The target is a PRD domain-containing protein from Bacilli, possibly a single domain of it.

Target sequence: MNEKVYIEAKECTMEIYEEFRNEQNFTVKQSVAATFEESIFPMKKDKVEYTSVFLNLALICLKHGFMPNYILNRIEKIKKQPLKNLSSAEISQYNEDLTEIDNLLSQGDFEIDKDDIYLLRVNMLLGE

Starting antibody Fv, with heavy (HC) and light (LC) chains each numbered sequentially: VH: EVQLVQSGAEVKKPGASVKVSCKASGYIFLDDPIHWVRQAPGQGLEWMGRINPLFNYTNYAQKFQGRVTMTRDTSISTAYMELSRLRSDDTAVYYCARGEGDYWGQGTLVTVSS VL: QSVLTQPPSVSEAPRQRVTISCSGSSSNDRIRYVHWYQQLPGKAPKLLIYYDDDRPAGVSDRFSGSKSGTSASLAISGLQSEDEADYYCAAAYIFRPLGVFGGGTKLTVL

Predicted structure:
């Protein structure tokens, strides 16, 4: 088993997100949606990659003051089924990400966005 | 049934450009990236780049940066690859492929000769 | 950028088993999945194995894939003359399949 899957997925998620923001001049919401779309293939195969993508998109959203309902619902499901069999390096990062998400949710400095990731995808199909 | 149908063979002189088309059918064009892969005579497969048609977003292999442009027309479910400043060593069969490469176009022979 | 190394050729007798290797450098850890393609002469490549070890529908269970670290293998059992082809491994980025190909392996069934 690759002992860096969670960390590699996190790094790739952030790299792709930053590319959309900085080189394509997408908005934060557009960049989250585009990063989600680029992540579909790994999420089909690997629960560790799935978890890493959703936790890190949630962090991006919360740090920008919003939370799509779709992502929030997925975070709740992830918390009910914690990852097992992570390497020591991965466990540390995974727990930090969960703790940071819980702290940001508790602070409440964000708006729940009724637009979910599906609606954001539809807006991008329409050329937003 | 998923199909990728490419434009026909081309003969070009050095210094010219070629634009190959890849028309997709049988699936939702915006759902999968299109990759472009070439194969020179007697050689292996060489990845050139890809386009995500949803965002009109491209990534190119470093070897082709500055010479290749990948585009698409969503109204006709068609991807395009244009290679400029052609050289004789660009003679190859050019393929388009969907996503993981579960479907490939039939290939387009581009011959570059004096 | 990763380089995938395959043997240029392998051969084996009919009904036997052959293994084709694909070895990569891990200069970065972004290569996550290996796919395998069969190319018959004059034809476009055909997907045999994706995501290291999964077979798409319609591919015979004589074909199997495995990966350990930066090394991957395609195994073909019960060799048939129809298996004579070139075989390519490809490394996928974590989120973007098809990024780099191995040099290809010519299989001869003796």
């Amino acid at each position: 088993m690759n002992e860096k899957v969670y960390i590699e997925a996190k790094e790739c998620t952030m790299e792709i997100y930053e590319e959309f923001r900085n080189e394509q001049n997408f908005t934060v919401k557009q960049s989250v949606a585009a990063t989600f779309e680029e992540s579909i293939f790994p999420m089909k195969k690997d629960k560790v990659e799935y978890t890493s993508v959703f936790l890190n998109l949630a962090l991006i959203c919360l740090k920008h003051g919003f939370m799509p309902n779709y992502i929030l619902n997925r975070i709740e499901k992830i918390k009910k089924q914690p990852l097992k069999n992570l390497s020591s390096a991965e466990i540390s990062q995974y727990n930090e990400d969960l703790t940071e998400i819980d702290n940001l949710l508790s602070q409440g400095d964000f708006e729940i966005d009724k637009d979910d990731i599906y609606l954001l995808r539809v807006n991008m199909l329409l050329g937003e | 049934e998923v199909q990728l149908v490419q434009s026909g063979a081309e003969v070009k002189k050095p210094g010219a450009s070629v634009k190959v088309s890849c028309k997709a059918s049988g699936y939702i064009f915006l759902d999968d990236p299109i990759h472009w892969v070439r194969q020179a005579p007697g050689q292996g497969l060489e990845w050139m780049g890809r386009i995500n048609p949803l965002f009109n977003y491209t990534n190119y292999a470093q070897k082709f940066q500055g010479r290749v442009t990948m585009t698409r027309d969503t109204s006709i479910s068609t991807a395009y690859m244009e290679l400029s400043r052609l050289r004789s060593d660009d003679t190859a069969v050019y393929y388009c492929a969907r996503g993981e490469g579960d479907y490939w176009g039939q290939g387009t022979l581009v011959t570059v000769s004096s | 950028q990763s380089v995938l190394t395959q043997p240029p050729s392998v051969s084996e007798a009919p009904r036997q088993r052959v293994t084709i290797s694909c070895s990569g450098s891990s200069s970065n850890d972004r290569i996550r999945y290996v796919h395998w393609y069969q190319q018959l002469p004059g034809k476009a490549p055909k997907l045999l194995i994706y995501y290291d070890d999964d077979r798409p529908a319609g591919v015979s269970d004589r074909f199997s894939g495995s990966k350990s670290g930066t090394s991957a293998s395609l195994a073909i059992s019960g060799l048939q003359s129809e298996d004579e082809a070139d075989y390519y491994c490809a490394a996928a980025y974590i989120f973007r399949p098809l990024g780099v190909f191995g040099g290809g392996t010519k299989l001869t069934v003796l």

Every structure and outcome here reflects a prediction model's view of the interface, and none comes from a lab measurement.

We begin with HC D32E/N52Y and LC F95R, and predicted binding goes down. HC Asp32 only grazes target Phe41, but HC Asn52 hydrogen-bonds to target Glu38, and LC Phe95 nestles among target Ala9, Cys12, Ile16, Ser39, Pro42 and Val53. The variant cannot be placed reliably. A charge in that largely nonpolar pocket is a plausible culprit, as is a bulky ring at HC 52. The starting design remains the reference.

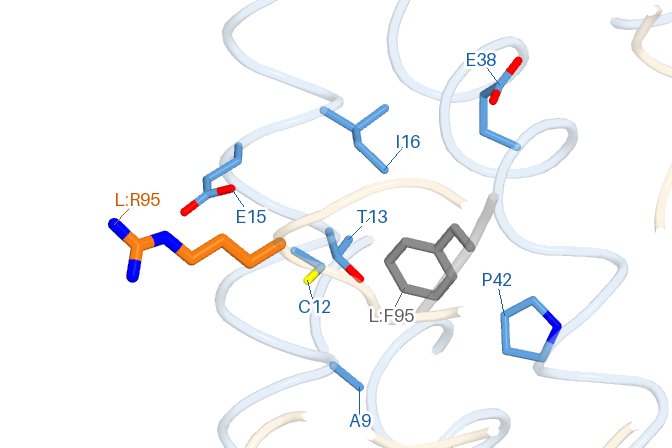
LC F95R overlaid on the earlier pose near target Cys12, Ile16 and Pro42, with the old side chain gray, the new one orange and target residues blue. In every panel, a dashed line is a polar contact in that particular model; the description keeps to bonds found in a majority of the models.

The LC P97R variant's predicted grip on the target is tighter than before. In this CDR-L3 position, proline rests on target Phe41, whereas arginine lies against Pro42. HC Asn52 and Tyr57 gain packing on target Glu38, though LC Asp53 loses its salt bridge to target Lys45. Arginine may suit this acidic surface, but it shows no salt bridge here. The variant becomes the reference.

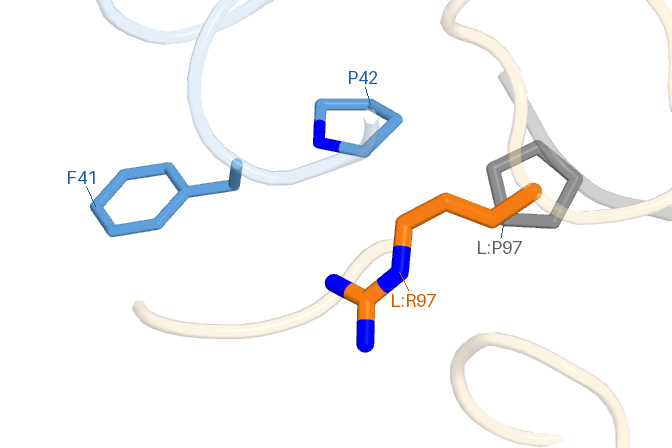
LC P97R beside target Phe41 and Pro42.

For HC I28T with LC P56A/I94R, computed binding is essentially unaltered. Neither HC 28 nor LC 56 holds a contact, before or after. LC 94 keeps target Cys12 and trades packing on Ala9 and Glu49 for salt bridges to Glu8 and Glu49. Meanwhile LC Arg30 loses its pairing with target Glu11, so gains and losses may cancel. The reference stands.

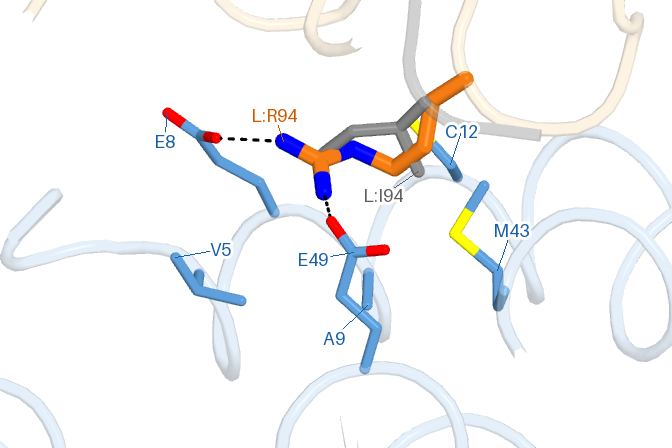
LC I94R with target Glu8, Ala9, Cys12 and Glu49.

After HC R50Q and LC D54Y/R97L, the binder is expected to show a large loss in affinity relative to the reference. No dependable pose emerges. The edits remove the charges that pair HC Arg50 with target Glu38 and LC Asp54 with target Lys45, and replace the arginine lying on target Pro42. Lost charge pairing is a likely cause, though the individual effects cannot be separated.

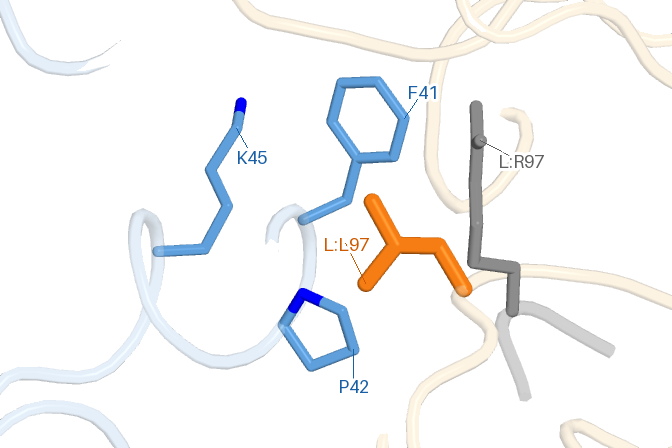
LC R97L near target Phe41, Pro42 and Lys45.

With HC L54E and LC Y51H/D54E, predicted binding goes sharply down, and the pose is uncertain. HC Leu54 in CDR-H2 lies against target Glu37, so a glutamate there probably meets repulsion. In CDR-L2, LC Tyr51 only brushes target Pro42, while LC D54E keeps the charge facing target Lys45 but lengthens its reach.

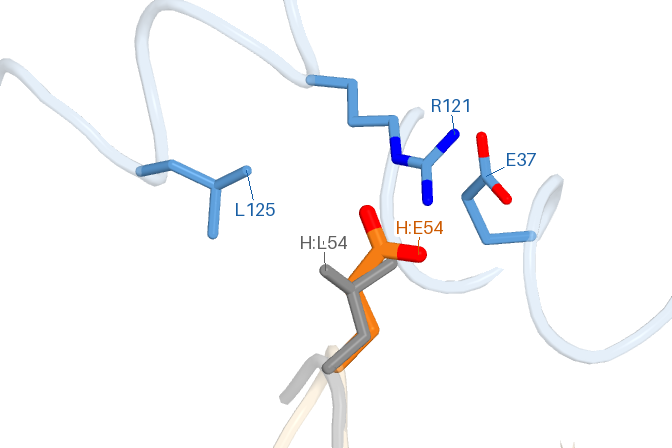
HC L54E overlaid on the earlier pose, with target Glu37, Arg121 and Leu125.

The modelled grip of HC L54D/Y57F with LC R97N is far looser than the reference's, again without a trustworthy pose. Another acid replaces the leucine beside target Glu37, which fits the same suspected repulsion. However, HC Tyr57 also loses its hydroxyl amid target Glu19, Phe20 and Glu38, and LC 97 loses its charge, so the blame may be shared.

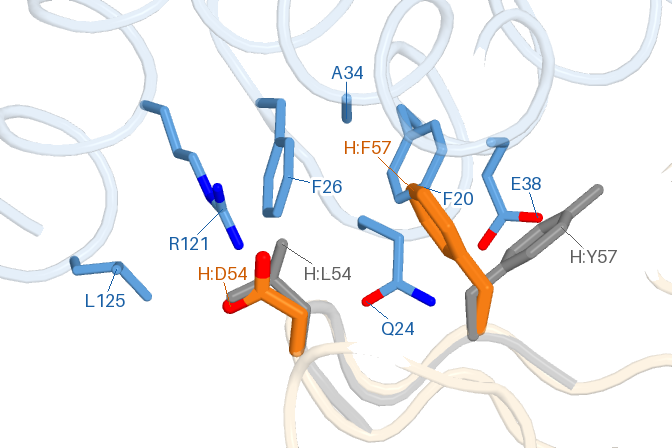
HC Y57F/L54D overlaid on the earlier pose, with target Phe20, Gln24, Glu38 and Arg121.

LC I94R on its own is computed to leave binding about the same. The arginine stays on target Cys12 and pairs with Glu8, giving up the isoleucine's contacts with Ala9 and Glu49. An exposed salt bridge may be worth little more than the packing it replaces. The reference still carries only LC P97R.

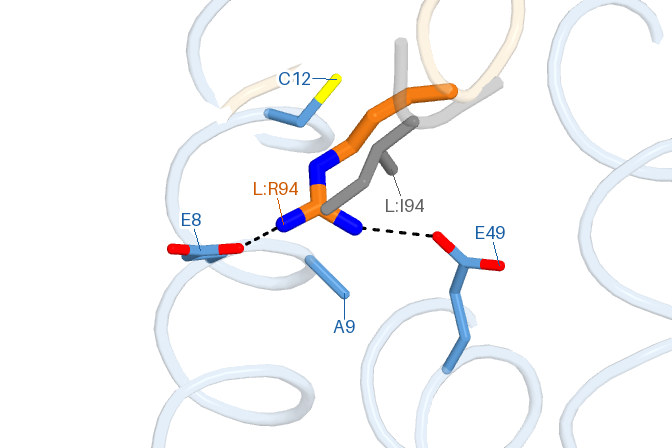
LC I94R among target Glu8, Ala9, Cys12 and Glu49.

After HC D32Y and LC I94R/R96G, the model predicts a gain in affinity over the reference. HC Tyr32 in CDR-H1 settles on target Phe41, where the aspartate had no lasting contact, and HC Pro33 joins it. LC Arg94 keeps target Cys12 and now pairs with Glu15, while LC 96 has no steady contact as either residue. LC Phe95 regains target Pro42, and LC Arg97 reaches target Ile16. Since I94R alone is neutral, the aromatic packing, a more flexible CDR-L3 or the combination probably accounts for the gain. All three edits enter the reference.

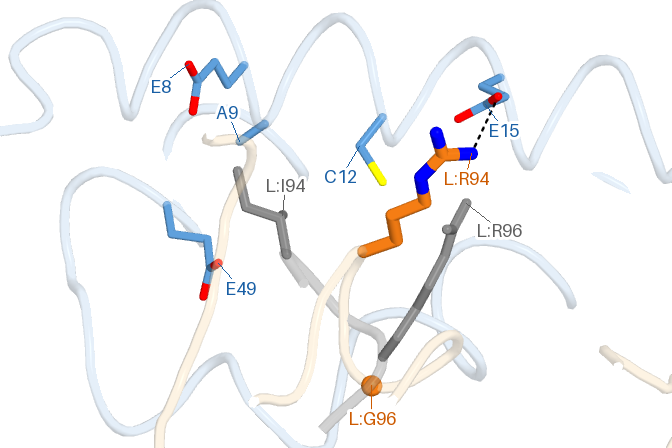
LC I94R/R96G near target Glu8, Cys12, Glu15 and Glu49.

For HC R50T with LC D29E/Y33I, predicted binding goes down steeply and the pose shifts. HC Thr50 cannot keep the salt bridge to target Glu38. In CDR-L1, LC Ile33 loses the tyrosine's packing on target Lys45 and Glu49 and its hydrogen bond to Glu49. LC 29 gives up only a glancing contact with target Glu8, so the other two edits are the likelier causes.

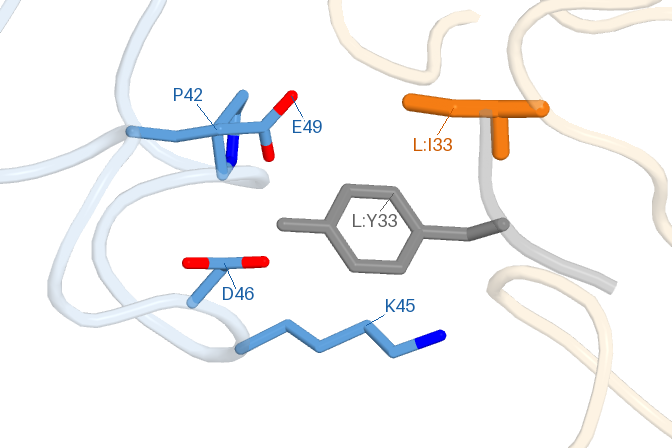
LC Y33I beside target Pro42, Lys45, Asp46 and Glu49.

The HC N52Q and LC D29V/R30L variant has a looser predicted grip than the reference. The longer HC Gln52 merely skims target Glu38, which asparagine both packed against and hydrogen-bonded. LC Leu30 forfeits the arginine's salt bridge to target Glu15, and LC Val29 makes no steady contact. Both losses of polar pairing could contribute.

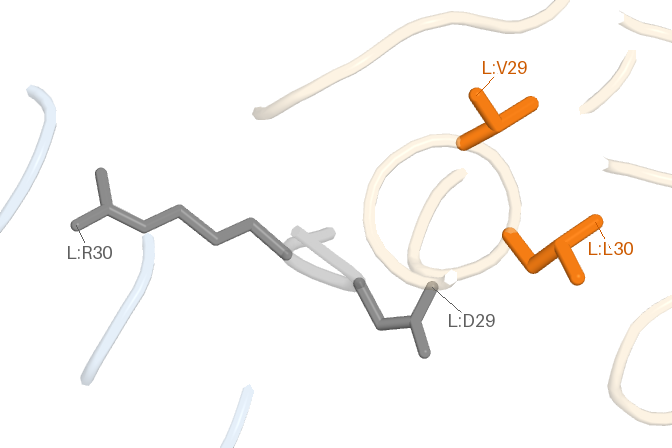
LC R30L/D29V, with the old binder overlaid on the new pose and no target residue near enough to draw.

For LC G99Y, the computation gives tighter binding to the target. Neither glycine nor tyrosine holds a target contact at this CDR-L3 position, and HC Pro33 and Leu54 actually lose their packing on target Phe41 and Glu37, respectively. The contacts do not explain the gain, though the ring might steady the loop. The edit is carried into the reference.

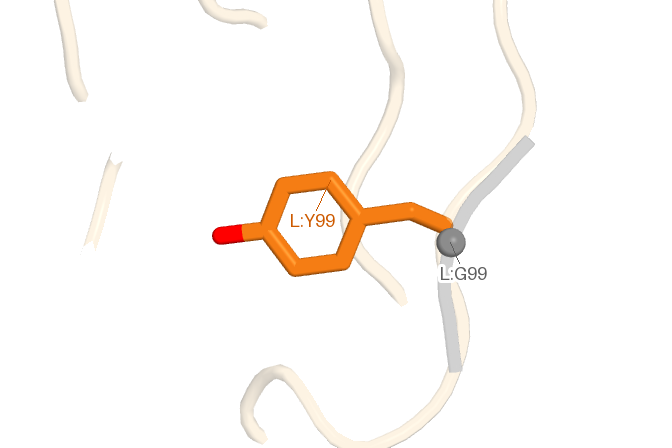
LC G99Y, with no target residue near enough to draw.

After LC R97P, the binder shows a large predicted loss in affinity. In the reference, LC Arg97 now forms a salt bridge with target Glu15 and lies along Ile16, while the restored proline only grazes Glu38. HC Phe55 and Tyr57 also lose some packing. This single reversion supports the earlier gain and suggests that the position needs arginine's reach and charge.

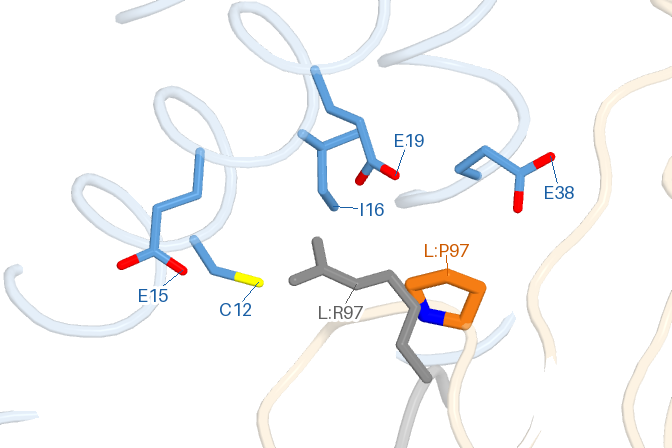
LC R97P with target Glu15, Ile16, Glu19 and Glu38.

With HC T58S, predicted binding goes down. This CDR-H2 residue has no steady target contact with or without its methyl group. Across the interface, LC Arg97 switches from target Glu15 to Glu38. The effect appears indirect, and the local contacts offer no explanation.

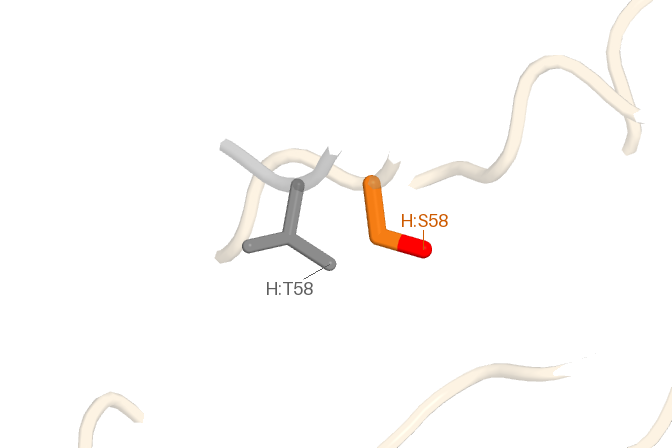
HC T58S, with no target residue close enough to show.

The HC R50H variant's computed grip is much looser than before. Histidine, shorter and mostly neutral, hardly reaches target Glu38, and the salt bridge disappears. HC Asn52 loses its packing on that glutamate, and LC Arg97 lets go of target Glu15. This isolates HC 50 and suggests that losing its arginine also hurt the glutamine and threonine variants.

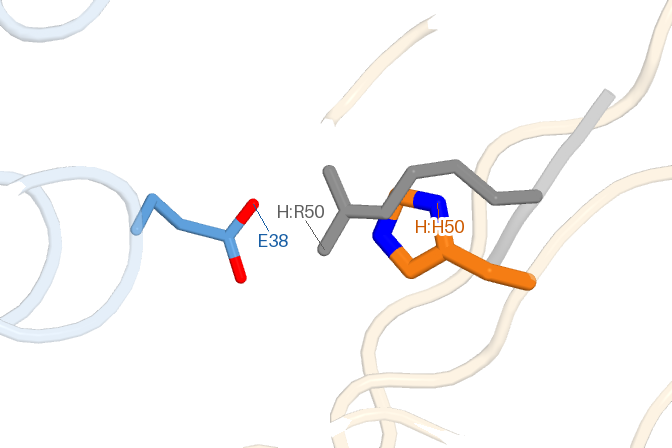
HC R50H facing target Glu38.

LC N28D/A92L/R94N is computed to bind far more weakly than the reference. LC 28 and 92 make no steady contacts in either form. LC Arg94 by now only brushes target Cys12, and asparagine is similarly tenuous near Cys12, Glu15 and Ile16. The LC Arg97 bridge to target Glu15 is lost. Direct contacts explain little here, though a more negative binder or a crowded CDR-L3 could be responsible.

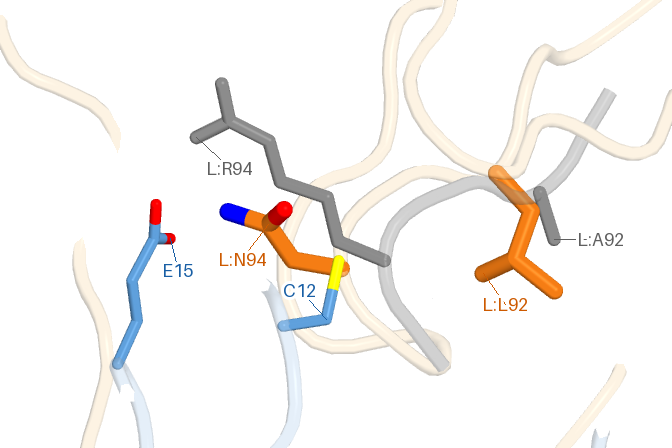
LC R94N/A92L near target Cys12 and Glu15.

After HC L30D and LC Y33V/F95L, we see a predicted loss in affinity against the reference. HC Asp30 gives up the leucine's packing on target Leu125 and its backbone hydrogen bond to Arg121. LC Val33 retains only target Pro42, with no hydrogen bonds. LC Leu95 still occupies the pocket, trading target Ser39 and Pro42 for Thr13 and Glu49, so it may be the mildest of these edits.

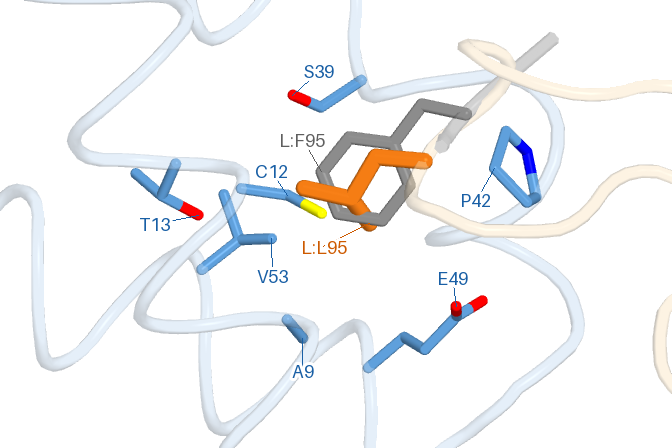
LC F95L among target Ala9, Cys12, Thr13, Pro42 and Val53.

With LC Y33G, predicted binding goes down. The tyrosine lies across target Pro42, Lys45 and Glu49, hydrogen-bonding to the Pro42 backbone and to Glu49. Glycine does none of this, and the bridge from LC Arg97 to target Glu15 also goes. Together with the isoleucine and valine variants, this suggests that the site wants a large ring with a polar tip.

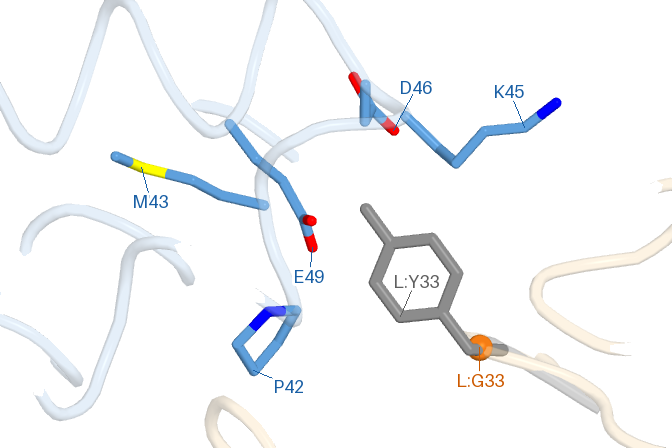
LC Y33G beside target Pro42, Lys45, Asp46 and Glu49.

The best design carries HC D32Y and LC I94R/R96G/P97R/G99Y. It is predicted to bind far better than the starting antibody, with a confidently modelled interface.

Its sequence: VH: EVQLVQSGAEVKKPGASVKVSCKASGYIFLDYPIHWVRQAPGQGLEWMGRINPLFNYTNYAQKFQGRVTMTRDTSISTAYMELSRLRSDDTAVYYCARGEGDYWGQGTLVTVSS VL: QSVLTQPPSVSEAPRQRVTISCSGSSSNDRIRYVHWYQQLPGKAPKLLIYYDDDRPAGVSDRFSGSKSGTSASLAISGLQSEDEADYYCAAAYRFGRLYVFGGGTKLTVL

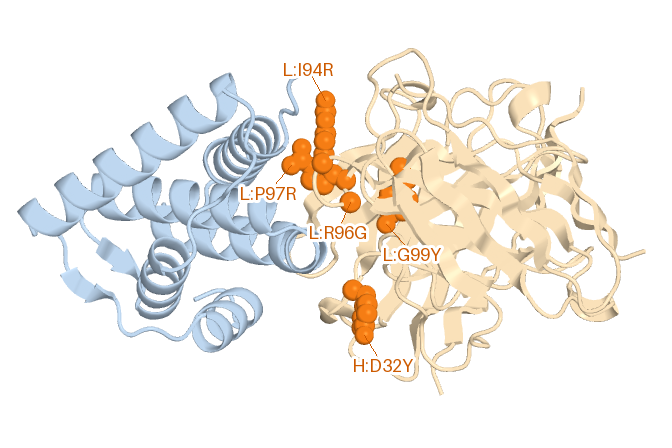
The whole final complex, with the target pale blue, the binder pale orange and side chains that differ from the start as orange spheres.

On this largely helical, acidic surface, the predictions favor well-placed arginines supported by aromatic packing. Single edits make the clearest case for HC Arg50 against target Glu38, LC Arg97 against target Glu15 and Ile16, and LC Tyr33 across target Pro42, Lys45 and Glu49. They also favor LC Tyr99 and HC Thr58, although neither holds a target contact.

The remaining preferences rest on modelled contacts and combined edits. Nonpolar side chains suit LC 95 in the pocket around target Cys12, Ile16 and Val53, HC 55 against target Phe20, Phe26 and Met124, and HC 30 and 54 on target Leu125. HC Asn52 and Tyr57 supply hydrogen bonds to target Glu38 and Glu19, and LC Arg32 pairs with target Glu49. Acids fit where they face a base, as HC Asp31 does with target Arg121 and LC Asp54 with target Lys45.

The predictions argue against shortening or neutralizing HC Arg50 or LC Arg97 and against removing the ring at LC 33. More tentatively, they disfavor acids at HC 30 or 54, longer side chains at HC 52, and a charge in the LC 95 pocket.